The target is a helix-turn-helix DNA binding domain protein from Stormageddonvirus.

Target sequence: MTATITEVSPQTVATARRALALIASEQRLIGYAEFGDLLTALGVEGVPPREHYSLRSRYLGHVLGAVGLENGRRGEPLLTAIVRHVVNGKLAEVNPKGYAWPVEQVYGLELSSNSAVAHSHREAERCHAHQWVL

Starting nanobody, numbered sequentially like the target: QVQLVESGGGLVQAGGSLRLSCAASGFTLSDVATRWYRQAPGKEREWVAAIILAKDSTYYADSVKGRFTISRDNAKNTVYLQMNSLKPEDTAVYYCNVNLMIGWGESEQYWGQGTQVTVSA

This is the structural model for those sequences.
């Protein structure tokens, strides 16, 4: 049985969106692992610990998918574009298959891996330029 | 259990109208884009219409633009395809489709069983 993103609580989605909007307003990006730690620090319950990588990644993916949908409903740029892999201690690219999913639902675009990465760069610029209302 | 069920197909004369329904269960239809596809005998499946999350945005294949309208009723968890000015070329099995996220980087396509539309000359 597969959990849907609608199983993430509205409170968790709101907390996550607000946190990412603040990061975007500071012209920053955030890594996947740090995003999970931030949610825990902000009081979100149920974030799997770092040593449970697969479960944590799946959980954070559901949170991120729900944030992207909420951005779409609000007519905002997708904050999922500012959450990136960290490779050798440096922020790198989005997970292209993960990022492409909310883009498809919100914008109707079916992105390849390469076009998902390119789209994420433009969307991150939109996030950094946006006047976030929290 | 995720399920999509199409209905509303039938036999209609050219120039007529039909309304197809795609009833969803096991997920909230307004949380995802929904697409209609059709497949005529001996042909590849083709995209027909889509409704996406961005504030009532709808899109259509050129062959149906102006004649078909996609819509969603959130209270009934159902997407509709209103088909007007039907032509024999519209004869096909019509399917609705969603792509649900399983995890970050993992998604799964779901299809209904389809509903037959036959347009007589």
């Amino acid at each position: 049985m597969t959990a849907t993103i609608t199983e993430v609580s509205p409170q968790t989605v709101a907390t996550a969106r607000r946190a990412l909007a603040l990061i975007a307003s500071e012209q920053r990006l955030i890594g996947y692992a740090e995003f999970g730690d931030l949610l825990t620090a902000l009081g979100v319950e149920g974030v799997p610990p770092r040593e449970h990588y697969s479960l944590r990644s799946r959980y954070l993916g559901h949170v991120l998918g729900a944030v992207g949908l909420e951005n779409g409903r609000r007519g905002e740029p997708l904050l999922t574009a500012i959450v990136r892999h960290v490779v050798n201690g440096k922020l790198a690219e989005v997970n292209p298959k993960g990022y492409a999913w909310p883009v498809e639902q919100v914008y109707g675009l079916e992105l390849s891996s390469n076009s998902a990465v390119a789209h994420s760069h433009r969307e991150a610029e939109r996030c950094h330029a946006h006047q976030w209302v929290l | 259990q995720v399920q999509l069920v199409e209905s509303g197909g039938g036999l209609v004369q050219a120039g007529g109208s039909l309304r197809l329904s795609c009833a969803a269960s096991g997920f909230t239809l307004s949380d995802v884009a929904t697409r209609w596809y059709r497949q005529a005998p001996g042909k590849e499946r083709e995209w027909v219409a889509a409704i996406i999350l961005a504030k009532d945005s709808t899109y259509y294949a050129d062959s149906v633009k102006g004649r078909f309208t996609i819509s969603r009723d959130n209270a009934k968890n159902t997407v509709y395809l209103q088909m007007n000015s039907l032509k024999p070329e519209d004869t096909a099995v019509y399917y609705c489709n969603v792509n649900l996220m399983i995890g970050w980087g993992e998604s799964e396509q779901y299809w209904g069983q389809g509903t037959q539309v036959t347009v007589s000359a």

The structures and binding effects described here may be plausible, but all are computed and none is measured.

How does I52F+N99L+L100F rate as a change to the binder? It is predicted to be very harmful. In CDR2, F52 rests against target G108 instead of Y107. In CDR3, L99 packs against target W101 but gives up the asparagine's hydrogen bond to E104, while position 100 still only grazes W101. Binder V32 also loses its contact with that tryptophan. No single change can be blamed, and the starting sequence remains the working design, against which the next candidate is judged.

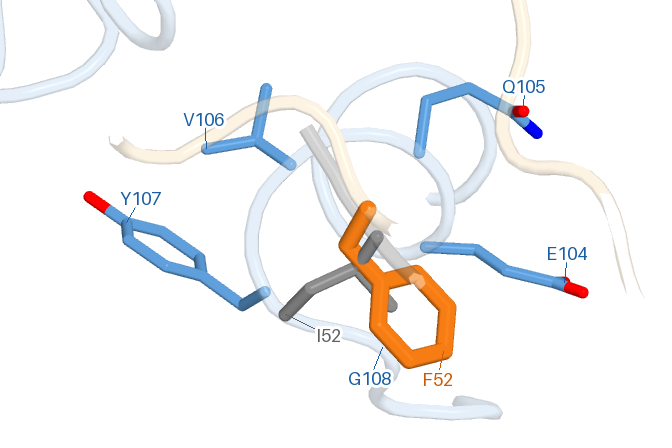
I52F is shown near target Y107 and G108, with the old side chain gray, the new one orange and target residues blue. Throughout, dashed lines are the polar contacts of just the one model drawn; the description keeps to bonds found in a majority of the models.

Does A33M+L53V outperform the working design at binding? Yes, it is predicted to. In CDR1, M33 keeps the alanine's contacts with target Q105, including a backbone hydrogen bond, and its longer side chain also reaches E104. In CDR2, V53 preserves the leucine's contacts with target L69, Q105 and V106 and adds R73. Broader packing along these helical residues may explain the gain, though the two contributions cannot be separated. Both changes enter the working design.

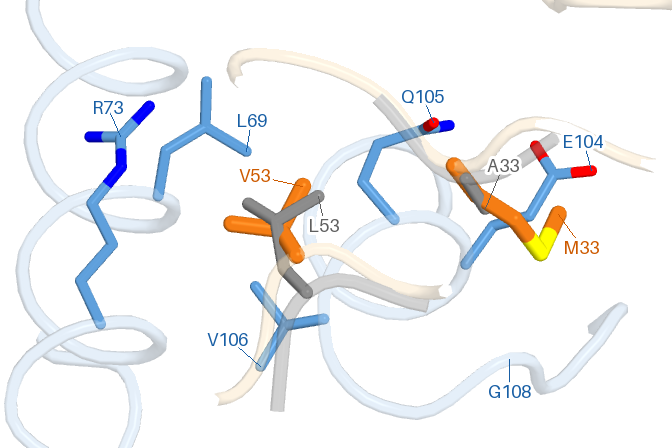
L53V and A33M are shown with target L69, R73, E104, Q105 and V106.

What is the binding verdict on S30G+E108Y? Unfavorable, with weaker binding expected. Binder position 30, in CDR1, keeps its backbone hydrogen bond to target R73, and position 108, in CDR3, has no lasting contact with the target as either residue. The contacts do not explain the loss, and the candidate is set aside.

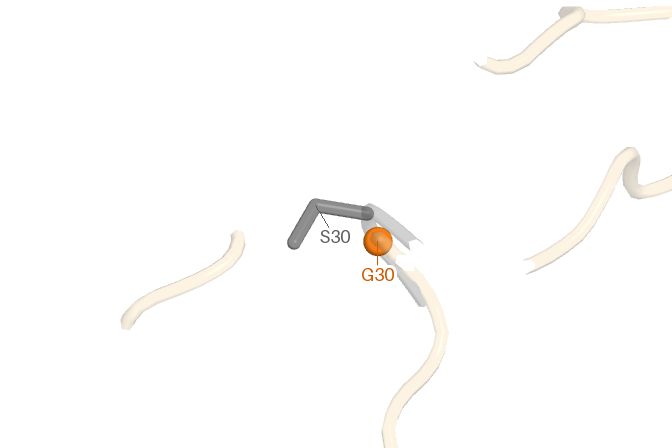
S30G is shown, with no target residue close enough to be drawn.

Is complex formation favored or disfavored by G103A? The prediction is that it is favored. This CDR3 glycine only brushes target R58 and H62, whereas alanine's methyl group packs against R58. Nearby, binder M101 gains a backbone hydrogen bond to H62. Alanine also allows fewer backbone shapes than glycine, so it may steady the loop while filling a small gap. The change is carried forward.

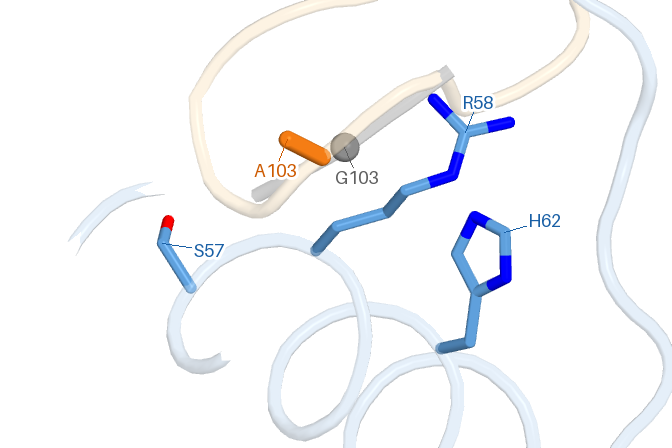
G103A is shown beside target S57, R58 and H62.

How does D31F+I102L+G105F rate for binding? Very harmful, most likely, going by the prediction. In CDR1, F31 lies against target T6 and R73 but cannot form the aspartate's salt bridge with that arginine. In CDR3, L102 loses the isoleucine's packing against target A3 and its backbone hydrogen bond to H62, and F105 adds no firm contact. Binder W104 gains a backbone bond to target G98 but loses its hydrogen bond to target Y32. The lost polar contacts are a plausible cause, and nothing is kept.

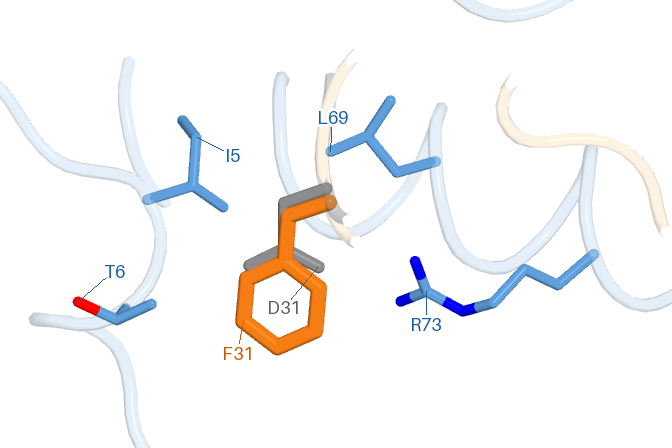
D31F is shown with target I5, T6, L69 and R73.

Does L100Y bind better than the working design? No, it is predicted to underperform. The binder's leucine makes only glancing contact with target W101, while tyrosine reaches T4, near the start of the target chain. That added contact does not account for the decline. Perhaps the ring suits the shape of CDR3 less well, and leucine stays.

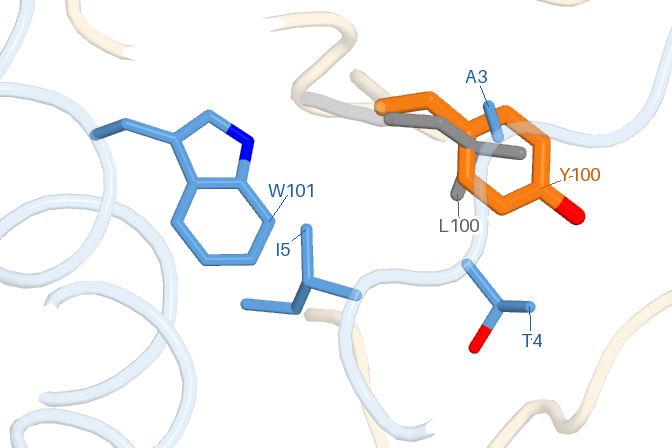
L100Y is shown among target A3, T4, I5 and W101.

What is the verdict on T28N+A103Y+E108S? Indifferent, with no real change in predicted binding. In CDR1, N28 picks up a contact with target T6, while binder position 108 remains clear of the target. Y103 packs against target R58 just as alanine does, but binder M101 loses its backbone hydrogen bond to H62. A large side chain seems to fit at 103, although gains and losses could be canceling. The working design stands.

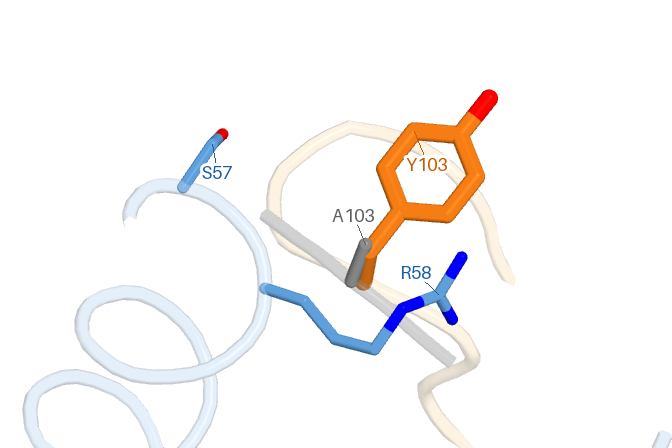
A103Y is shown next to target S57 and R58.

Does S30Q+V32Q favor or disfavor the complex? It strongly disfavors it in the model. Binder Q30 loses the backbone hydrogen bond to target R73. Binder V32 packs against target W101, but glutamine there only skims L69, W101 and Q105. A polar amide is probably a poorer partner than valine for the tryptophan ring, though either change could drive the loss. A new backbone hydrogen bond from binder N99 to target Q105 does not compensate, and both changes are dropped.

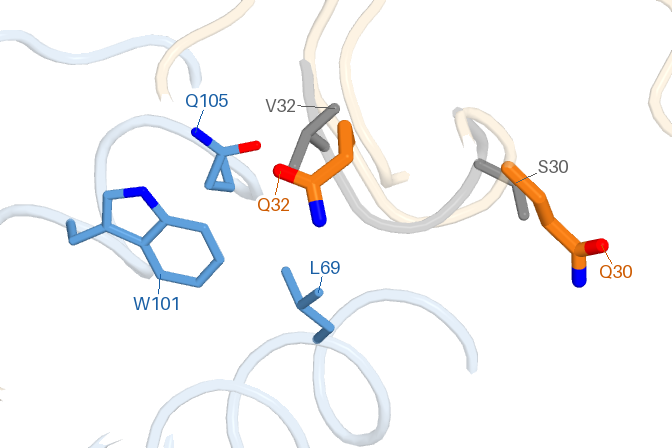
V32Q and S30Q are shown with target L69, W101 and Q105.

How does S30D rate as a modification? Neutral, most likely, for predicted binding. The aspartate keeps the backbone hydrogen bond to target R73 and adds a salt bridge with it. Binder D31 already pairs with that arginine, so a second negative charge may offer little beyond the cost of shedding its surrounding water. Serine is retained.

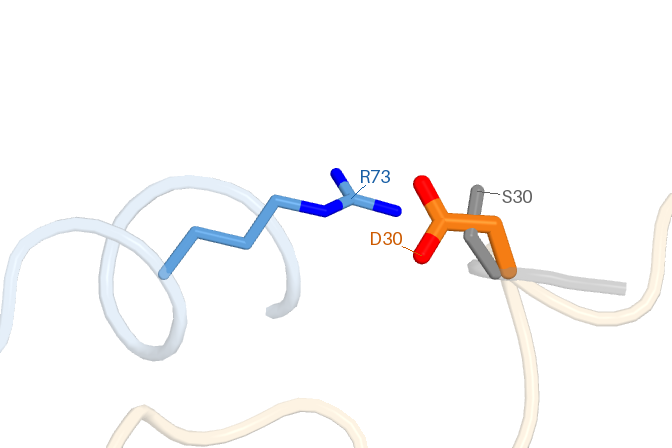
S30D is shown beside target R73.

Does L100F+A103G outperform the working design? No, its computed binding is far weaker. Binder F100 packs against target A3, T4 and I5, but the return to glycine at 103 gives up the packing against R58. Binder M101 and S30 lose their backbone hydrogen bonds to target H62 and R73, although I102 gains one to R58. Undoing the helpful alanine probably contributes, and the ring at 100 may too, as tyrosine's result suggests. Neither change is adopted.

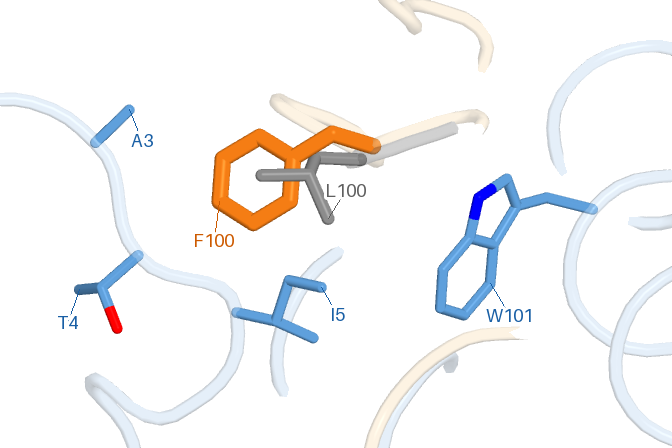
L100F is shown against target A3, T4, I5 and W101.

What is the binding verdict on Y59E+G105L? Unfavorable, with much weaker binding predicted. In CDR2, E59 loses the tyrosine's faint contact with target Y107. In CDR3, L105 packs against target N95 and K97, which glycine only approaches. However, binder M101 loses its contact with target G61 and its backbone bond to H62, and binder S30 lets go of R73. The leucine may displace the loop, but its effect is not isolated. The candidate is discarded.

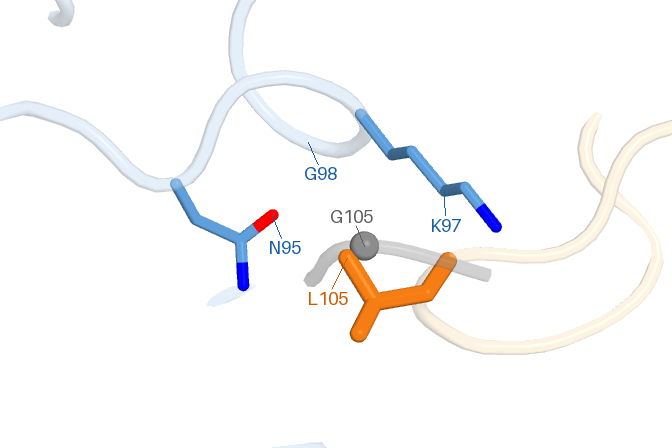
G105L is shown with target N95, K97 and G98.

Is complex formation helped or hindered by D31S? It is expected to be hindered. The binder's aspartate packs against target L69 and forms a salt bridge with R73, whereas the short, uncharged serine only grazes L69. Neighboring binder S30 also loses its backbone hydrogen bond to R73. This single change suggests that the negative charge helps hold CDR1 against the arginine, so D31 stays.

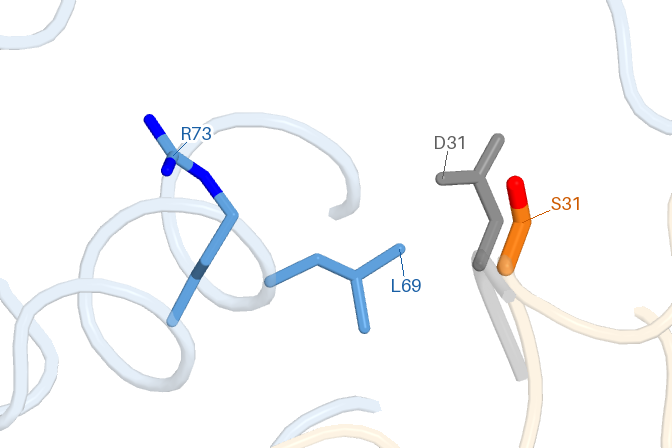
D31S is shown near target L69 and R73.

How does S30V+I52F rate for binding? It is predicted to be harmful. Binder V30 loses the backbone hydrogen bond to target R73. Binder I52 packs against target V106 and Y107, while phenylalanine shifts to Y107 and G108. Both candidates containing F52 fall behind, hinting that isoleucine suits the end of this helix better, but each carries other changes too. The working design is unchanged.

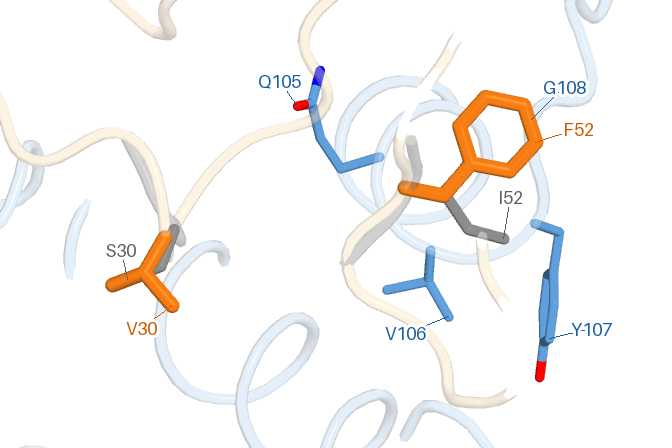
I52F and S30V are shown with target Q105, V106, Y107 and G108.

Does V53W+L100I+G105D outperform the working design? No, it is modeled as binding far worse. Binder V53 contacts target L69, R73, Q105 and V106 and bonds to the backbone of Q105. Tryptophan keeps only R73, probably because it is too bulky for the space. Binder I100 and D105 make only marginal contacts, and new backbone bonds from binder W104 to target S57 and G98 do not rescue the candidate. The clearest damage is at 53, though the blame may be shared, and all three changes are left behind.

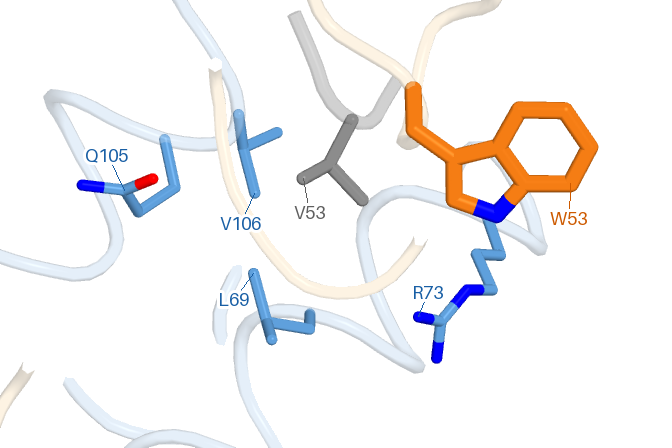
V53W is shown with target L69, R73, Q105 and V106.

What is the verdict on V32L+N99L+Q109R? Favorable, with stronger binding predicted. Binder L32 keeps the packing against target W101. Binder L99 retains the backbone hydrogen bond to W101 and trades the hydrogen bond to E104 for packing against both residues. In CDR3, R109 forms salt bridges with target E104 and E110, where glutamine has no lasting contact. Binder M33 and R35 also reach target G108, while S30 and V53 lose their backbone bonds to R73 and Q105.

Nonpolar cover for the tryptophan and charge pairing with the glutamates plausibly outweigh those losses, though no change is isolated. N99L also appears in an earlier, much poorer candidate, so its value may depend on its companions. All three join the working design.

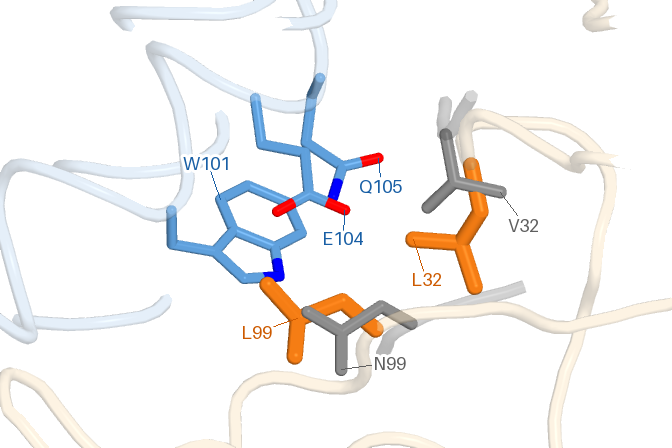
N99L and V32L are shown with target W101, E104 and Q105.

Is complex formation favored or disfavored by L32F+I102S? It is heavily disfavored in the prediction. Binder F32 still packs against target W101, and S102 makes a backbone hydrogen bond to H62, which isoleucine now only brushes. Binder V53 regains its bond to target Q105, but R35, I52 and L99 lose contacts with target G108, V106 and E104, respectively. The larger ring may push the binder off that stretch, although the serine could also be responsible. Neither change is kept.

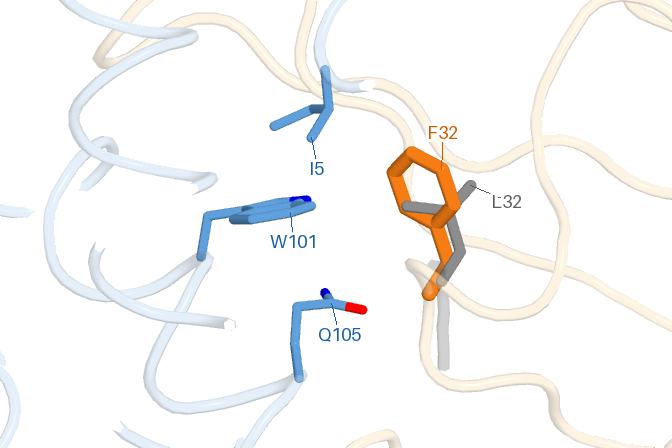
L32F is shown with target I5, W101 and Q105.

The best design overall carries V32L+A33M+L53V+N99L+G103A+Q109R and is predicted to bind far better than the start, with a confidently modeled interface.

Final sequence: QVQLVESGGGLVQAGGSLRLSCAASGFTLSDLMTRWYRQAPGKEREWVAAIIVAKDSTYYADSVKGRFTISRDNAKNTVYLQMNSLKPEDTAVYYCNVLLMIAWGESERYWGQGTQVTVSA

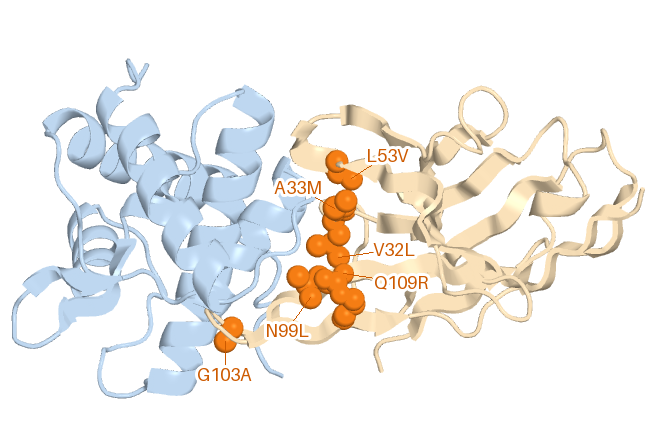
The whole final complex is shown with the target pale blue, the binder pale orange and the side chains that differ from the start as orange spheres.

What does this target want from a binder? The predictions favor an aromatic anchor at binder W104, never varied here, which sits among target Y32, G61, L64, T80, N95, G98, Y99 and P102. They favor flexible or branched nonpolar side chains around target W101 and its helix, supplied by binder L32, M33, I52, L99 and M101. Alanine at binder 103 suits target R58 better than glycine, and binder R35 and R109 provide positive charge for target E104 and E110. Aspartate at binder 31 beats serine when tested, though its salt bridge is not among the final design's main contacts.

The predictions argue against tyrosine at binder 100. Less certainly, because the changes come in groups, they discourage aromatic rings at binder 32, 52 and 53, glutamine at 32, and replacing I102 or G105. An extra contact or salt bridge is not enough by itself, and the favored candidates add contacts while keeping most of the existing interface in place.